# Tuning a minibinder for a tetrahydromethanopterin synthesis protein

The target is a tetrahydromethanopterin synthesis protein from Pseudomonadota, possibly a single domain of it: MPLILETIVTTQGADGRLHLVPFGLIALGAHFVLAPFRPSPTIANLESNPCFAAAAPADMRVIAGCVTGRRDWATLPCERIPGRRLAEAYGHREFEVVAVEDDPLRPRFRARIVHEAAHRPFTGYNRAQAAVLEAAILSTRLDRLPPDKVLSEMRYLHIAVSKTAGPAEREAWHWIEEKVAAALNLAAADRLLVDDTEA

The starting design is a 77-residue minibinder: MSVSEEEMAEREAVVEELAEVWRELKAIQEGLNELSRKYGDKPELREARRIVKARMDGLSIAMRALLAPKFYGFDND

Structure prediction before any mutation:
């Protein structure tokens, strides 16, 4: 099993269209791999501009927002590649694609780092931010998981949020919880998710 | 959610059949691209390419659905 980093990946096509999305960046020796599923704006952008940035988000609302339909996040120009990067980041890396393994379902874009910069210090792990990350991933699988499993996972993750979240983490959690509640109401009548006032 | 190893192997066989159709449509797409390059990207050629791409995308979506239990992390945009 490879090391996979959950990052904010930004691609930009030759037409200037920007795509900013949470994405797993797969470590492969001295290189990294993006493996998007077809169809994908990431694939389209990489085909016309084979460069991308990956950022470690400093605000988990970026990840939570992207998976809940809130995609307008501040970006800045990259230093070395033609493209942009997430503005609110601990750091970012800029990549050049050096090989593509084509596939009907999941092409693999193998890339090398061409620039790296730190923007703010990482001062420690926060359990609510980790819970937001896990909940965001879970929220992309609602059509494939039993409702009771989703509820059980969300209840567990909410413990970390209830005990360690600041305002930004609570807002991120709320967006994901709202999405999950909506999906489960369509699948199971009148079920409610974890109550934020539980303590 | 658990899908047995036997069921997953059977799903993978169906995915390979879908991939074969996708590759055939890819060759058609390349032929349409050649027509556009040779004769100009006319509206009817753009429409034909849009239709072929839509069918290829549908096959990719079907393949992903059958294999979804194998995937982890952020892997789709």
């Amino acid at each position: 099993m490879p090391l996979i980093l959950e990052t904010i990946v930004t691609t930009q096509g030759a037409d200037g269209r920007l795509h900013l999305v949470p994405f797993g960046l797969i470590a492969l020796g001295a290189h990294f791999v993006l493996a998007p599923f077809r169809p994908s704006p990431t694939i389209a952008n990489l085909e016309s501009n084979p460069c991308f940035a990956a950022a470690a988000p400093a605000d988990m609302r970026v990840i939570a927002g992207c998976v809940t339909g809130r995609r307008d996040w501040a970006t800045l120009p990259c230093e070395r590649i033609p493209g942009r990067r997430l503005a609110e980041a601990y750091g970012h890396r800029e990549f050049e694609v050096v090989a593509v393994e084509d596939d009907p379902l999941r092409p693999r874009f193998r890339a090398r780092i061409v620039h790296e910069a730190a923007h703010r210090p990482f001062t420690g792990y926060n359990r609510a931010q980790a819970a937001v990350l896990e909940a965001a991933i879970l929220s992309t699988r609602l059509d494939r998981l039993p409702p009771d499993k989703v509820l059980s996972e969300m209840r567990y993750l909410h413990i970390a949020v209830s005990k360690t979240a600041g305002p930004a983490e609570r807002e991120a959690w709320h967006w994901i919880e709202e999405k999950v509640a909506a999906a489960l109401n369509l699948a199971a009548a009148d079920r409610l998710l974890v109550d934020d006032t539980e303590a | 959610m658990s899908v047995s190893e036997e069921e997953m192997a059977e799903r993978e066989a169906v995915v390979e059949e879908l991939a074969e159709v996708w590759r055939e449509l890819k060759a058609i797409q390349e032929g349409l691209n050649e027509l556009s390059r040779k004769y100009g990207d006319k509206p009817e050629l753009r429409e034909a390419r849009r239709i072929v791409k839509a069918r290829m995308d549908g096959l990719s979506i079907a393949m992903r659905a059958l294999l979804a239990p194998k995937f982890y992390g952020f892997d789709n945009d």

The binder's two helices rest on target loops around F37–P39 and P104–L105. Its C-terminal tail runs past target R141 and R144, sets F74 among hydrophobic side chains, and ends with D77 beside target H19, S40 and T42.

Every structure and outcome here comes from computational prediction, with nothing measured in a lab. Each variant is made from, and compared with, the best design so far, called the working design. Substitutions are always in the binder.

## 1. D57→M/F74→M

D57→M/F74→M: a worse binder, by prediction. Binder M57 lies against target P39 just as the aspartate did. The larger change is at 74, where phenylalanine fills a pocket lined by target P22, F23, I63, V67, L133, A136 and I137. Methionine keeps only P22 and I137 and loses the backbone hydrogen bond to target G24, suggesting that a slim chain cannot replace the broad ring. The starting design stays.

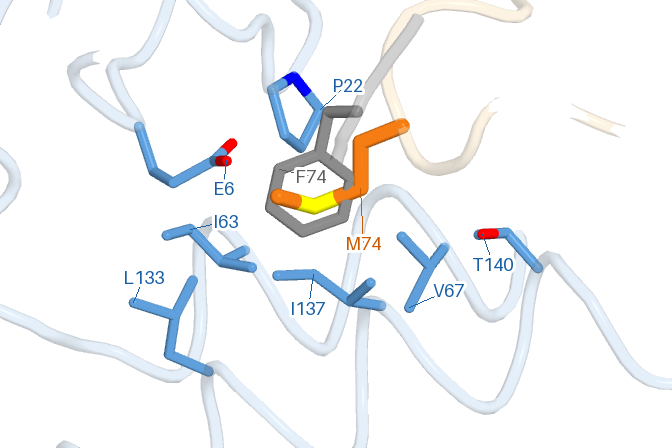
F74→M, with the old side chain in gray, the new one in orange, and target residues including P22, I63 and I137 in blue. Here and below, any dashes link polar atoms that lie close in one sampled model; the text counts only contacts that most of the models share.

## 2. R64→D/D75→R

Predicted engagement of the target by the R64→D/D75→R variant is about the same. Binder D64 gives up target F37 but forms a salt bridge with R144. Binder R75 keeps F37 and adds a backbone hydrogen bond to target T140, while bringing its positive charge close to R141 and R144. The gains and costs may cancel, and neither substitution is kept.

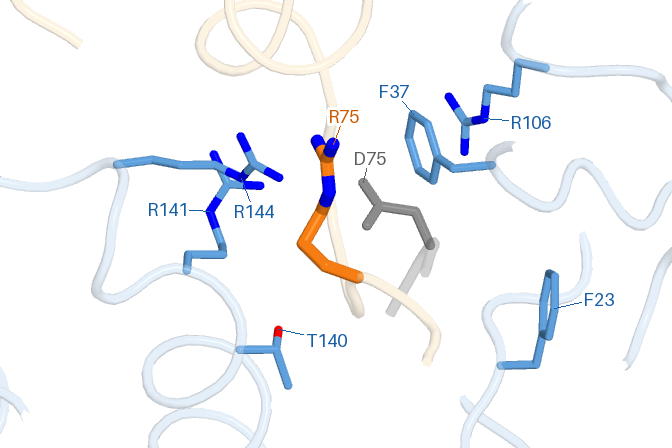
D75→R with target F37, T140, R141 and R144.

## 3. M63→L/D77→H

Following M63→L/D77→H, the modelled complex shows essentially unchanged binding. Binder L63 holds target P104 but lets go of L105. Binder H77 still hydrogen-bonds to target H19, S40 and T42, now through its backbone, which may explain why the aspartate side chain is not missed. The starting design remains in place.

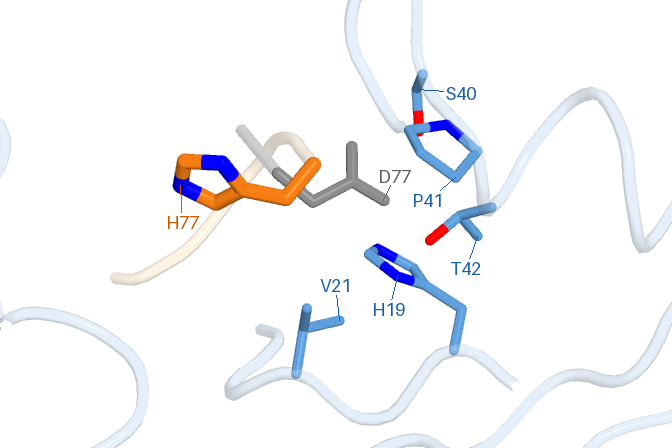
D77→H with target H19, V21, S40 and T42.

## 4. A65→Y/F71→A

When A65→Y/F71→A is introduced, predicted binding improves. Binder A65 had no steady contact, whereas tyrosine reaches across to hydrogen-bond with target D143. Binder A71 loses the ring's contact with target F37, but binder P69 now leans on that residue and D75 pairs backbones with it. The new hydrogen bond and the resettled tail could both contribute. This becomes the working design.

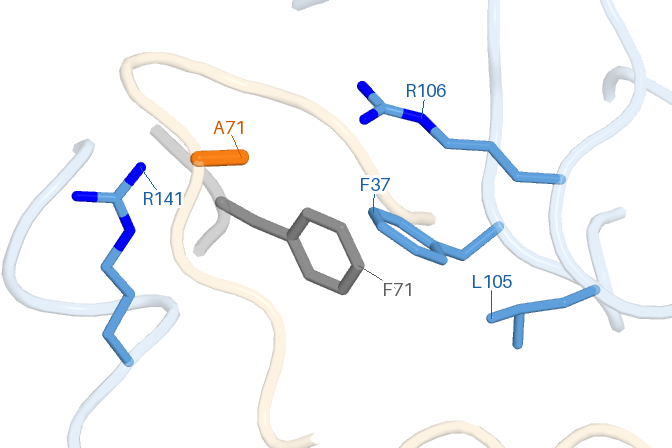
F71→A with target F37, L105, R106 and R141.

## 5. G73→T/N76→V

G73→T/N76→V: a better binder in the model. Binder T73 trades glycine's backbone bond to target R141 for a hydrogen bond to E6. Binder N76 only grazed the target, while valine settles against the hydrophobic ring of F37. Both new residues are β-branched, which may also steady an extended tail. Both are carried forward.

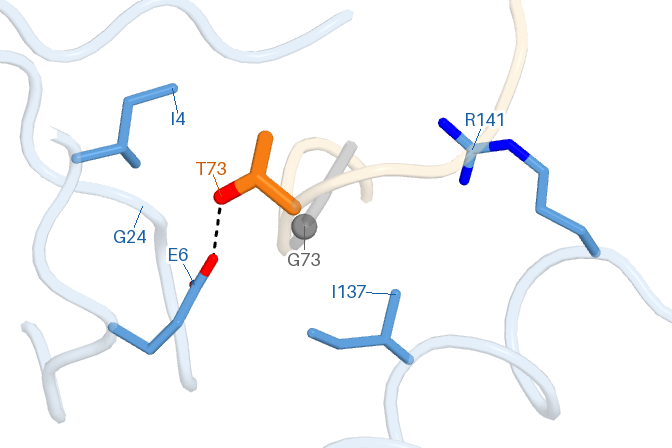
G73→T with target E6, G24 and R141.

## 6. F74→Y/V76→Y/D77→L

Predicted engagement by the F74→Y/V76→Y/D77→L variant drops sharply. The binder shifts, and its Y74 ends up outside the pocket, with L77 against target P22 and I137 instead. Binder Y76 makes only glancing contact, and the hydrogen bonds at 77 vanish. A hydroxyl may be unwelcome in so oily a pocket, though any of the substitutions could drive the rearrangement. The working design stands.

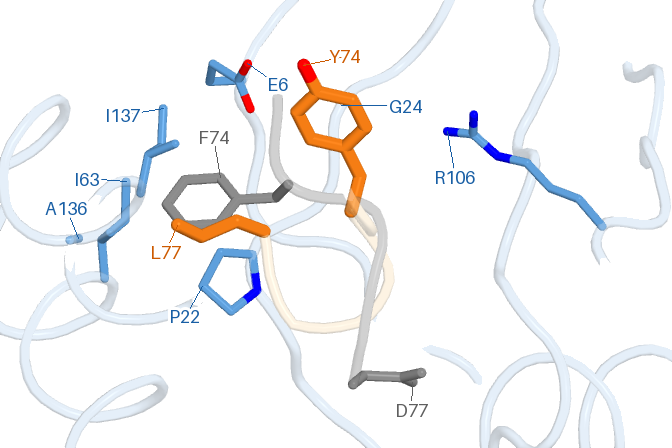
F74→Y and D77→L with target P22, I63, A136 and I137.

## 7. L67→M/D75→I

Following L67→M/D75→I, the complex shows severely impaired binding in the prediction. Binder position 67 only brushes target L105 with either side chain. In the working design, however, binder D75 forms salt bridges with target R106 and R141 and pairs backbones with F37. Isoleucine keeps none of this, making it the likelier cause. The variant is dropped.

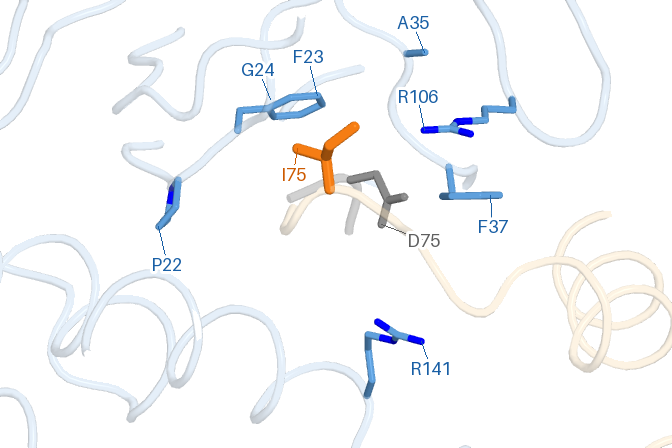
D75→I with target F37, R106 and R141.

## 8. S60→V/Y65→W

With S60→V/Y65→W in the working design, predicted binding is greatly weakened. Binder V60 still meets target R38 but has no hydroxyl to bond with the backbone of P104. Binder W65 likewise loses the hydrogen bond to target D143. Helix 2 also slips off target P39 and P104, so these polar links may help hold it in position. Neither substitution is kept.

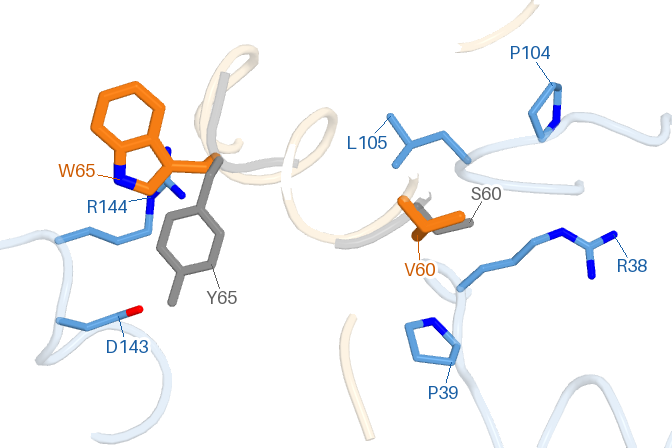
S60→V and Y65→W with target R38, P104, D143 and R144.

## 9. K70→G/F74→G

K70→G/F74→G: a far worse binder, as computed. Binder K70 had little contact to lose, but G74 gives up the whole pocket and makes no steady contact at all. Losing the buried ring probably dominates, and the added glycines may also leave the tail floppier. The working design is unchanged.

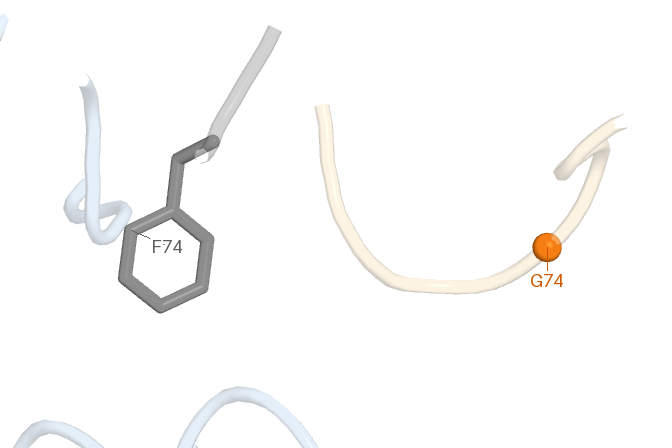
F74→G, with the old binder laid onto the new pose and no target residue close enough to draw.

## 10. A71→Y/D77→E

Predicted engagement by the A71→Y/D77→E variant wanes. Binder Y71 stays against target R141 and adds L145. The longer E77 keeps its hydrogen bonds to target H19, S40 and T42, exchanging contact with V21 for P41. These contacts offer no clear explanation for the decline, and the variant is set aside.

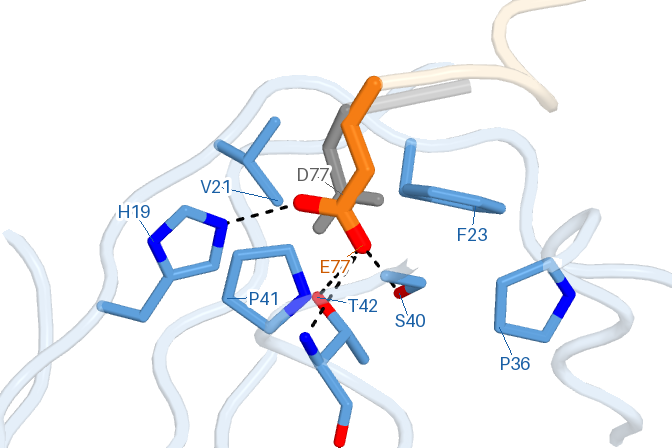
D77→E with target H19, V21, S40, P41 and T42.

## 11. V3→E/K70→E/D75→R

Following V3→E/K70→E/D75→R, the modelled complex shows much poorer binding. Neither new glutamate has a steady target contact. Binder R75 loses the salt bridges to target R106 and R141, along with the pairing to F37. Arginine was tolerated here in variant 2, but with a different partner substitution, and in a design whose D75 lacked those bridges. Its cost may therefore depend on context. Nothing is carried forward.

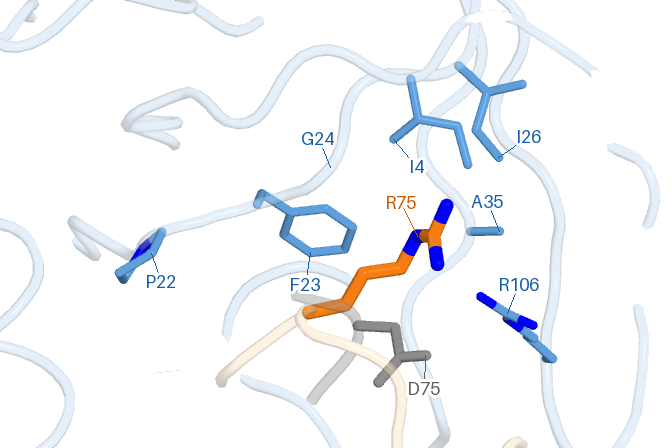
D75→R with target P22, F23 and R106.

## 12. Y65→W/F74→M

When Y65→W/F74→M enters the working design, predicted binding is much weaker. Binder W65 again fails to hydrogen-bond with target D143. Binder M74 reaches target P22, I63, L133 and I137, but misses F23, V67 and A136 and loses the backbone bonds to E6 and G24. As in variant 1, methionine seems to fill the pocket only partly. Both substitutions are discarded.

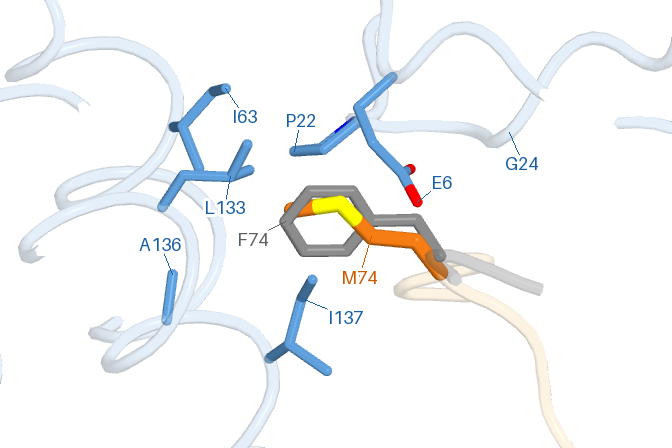
F74→M with target P22, I63, L133 and I137.

## 13. S60→I/L67→Y

S60→I/L67→Y: a much worse binder, according to the model. Binder Y67 gains contact with target F37 and L105, but I60 loses the hydrogen bond to the P104 backbone. Binder A19 and R23 also leave target P104, and W22 leaves R38. Together with variant 8, this suggests that a branched hydrophobic residue at 60 disturbs how the helices sit. The working design stays.

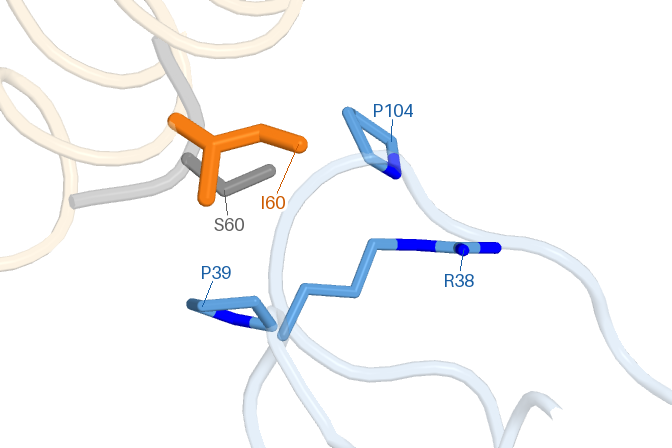
S60→I with target R38, P39 and P104.

## 14. R64→K/Y72→F/D75→T

Predicted engagement by the R64→K/Y72→F/D75→T variant falls steeply. Binder K64 keeps target F37 but loses L105 and the hydrogen bond to the R38 backbone. Binder F72 moves from target I4 to F37, and uncharged T75 gives up the salt bridges to R106 and R141. Conservative swaps can accompany a large rearrangement, and the lost charge at 75 is again a plausible cause. None is kept.

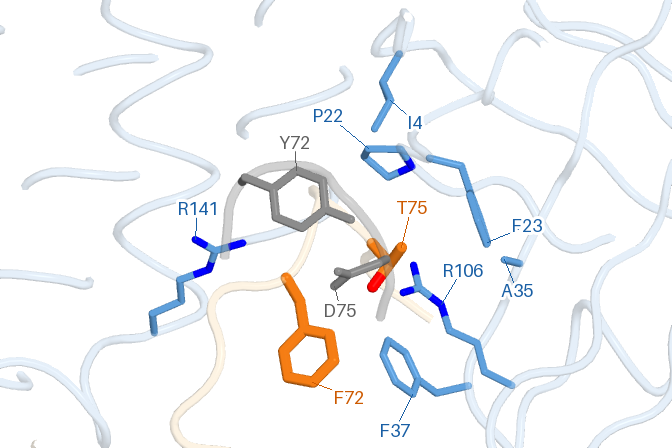
D75→T and Y72→F with target I4, F23, F37, R106 and R141.

## 15. A19→R/R64→F/F74→H

Following A19→R/R64→F/F74→H, the complex shows heavily impaired binding in the model. Binder R19 gains a salt bridge to target D103, and F64 lies against F37 and R144. But the binder shifts, leaving H74 with only faint contacts. Histidine's smaller, polar ring is probably a poor match for the hydrophobic pocket. The working design holds.

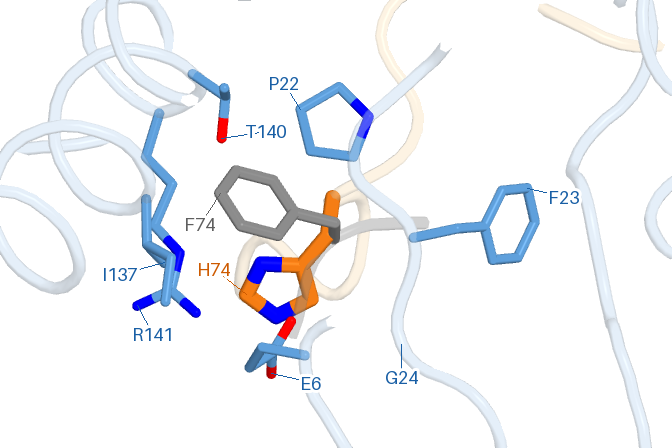
F74→H with target E6, F23, G24, I137 and R141.

## 16. D75→R/D77→V

When D75→R/D77→V is introduced, predicted binding is drastically weakened. The model cannot place the binder with confidence, so no new contacts can be read. The substitutions remove the acid that pairs with target R106 and R141 and the polar side chain beside H19, S40 and T42, which may be too much for the tail to lose at once. The variant is dropped.

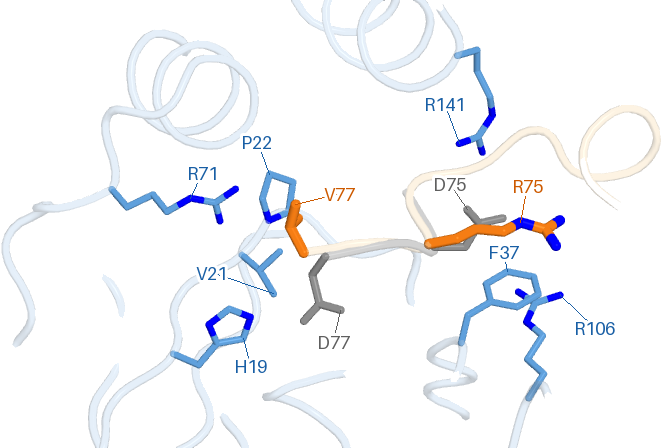
D77→V and D75→R with target H19, V21, F37, R106 and R141.

## 17. L67→A/P69→D/A71→Y

L67→A/P69→D/A71→Y: a better binder, by prediction. Binder A67 skims target L105 as leucine did, while D69 trades contact with F37 for a salt bridge to R141. Binder Y71 now lies on a patch formed by target M1, P2, I4, I26 and R106, and Y72 moves onto I137 and R141. The same tyrosine sat elsewhere in variant 10, so replacing the rigid proline may let the loop present it differently. All three substitutions are kept.

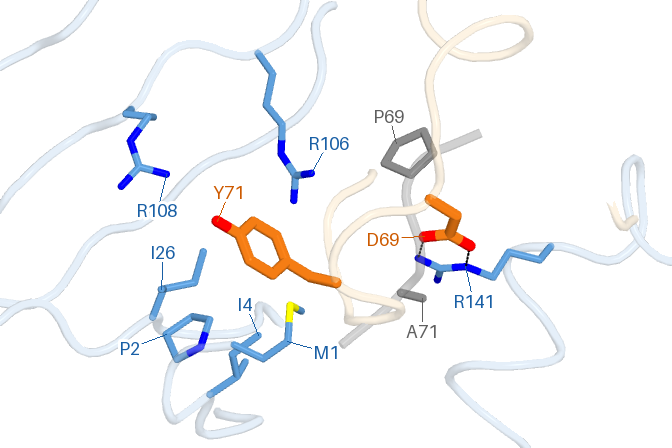
A71→Y and P69→D, with the old binder laid onto the new pose, beside target M1, P2, I4, I26, R106 and R141.

## The final design

Variant 17 is the best overall, with a confidently modelled interface and far better predicted binding than the start. Its net changes are A65→Y/L67→A/P69→D/F71→Y/G73→T/N76→V.

Final sequence: MSVSEEEMAEREAVVEELAEVWRELKAIQEGLNELSRKYGDKPELREARRIVKARMDGLSIAMRYLAADKYYTFDVD

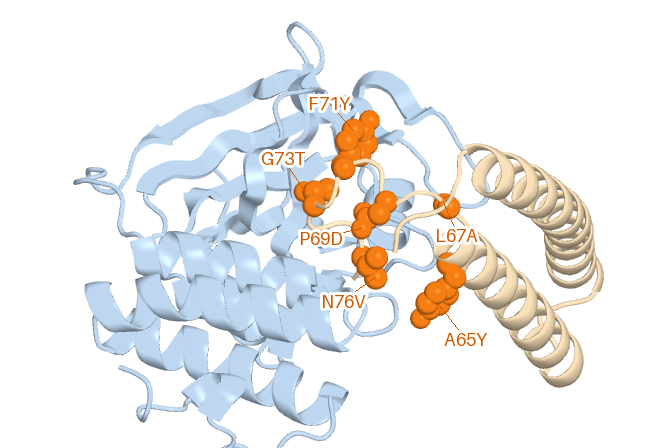
The final complex, with the target in pale blue, the binder in pale orange, and side chains that differ from the start as orange spheres.

## What the predictions favor

Substitutions came in groups, so these preferences are inferred from patterns. The clearest is phenylalanine at binder 74, filling the hydrophobic pocket while its backbone bonds to target E6 and G24. Every variant with methionine, tyrosine, histidine or glycine there fared worse.

Around that anchor, the predictions favor acids at binder 69 and 75, facing target R141 and, for 75, R106. Binder 77 suits a residue that preserves the hydrogen bonds to target H19, S40 and T42: aspartate does, and histidine was tolerated, though the glutamate variant declined despite keeping them. The best tail also has threonine at 73 for target E6, valine at 76 for F37, and tyrosine at 71, alongside D69, for the target's N-terminal patch.

On helix 2, the predictions favor hydroxyls: serine at binder 60 for the target P104 backbone, and tyrosine at 65 for D143. They argue against branched hydrophobic residues at 60, tryptophan at 65, leucine or valine at 77, and removing the acid at 75 once its salt bridges have formed.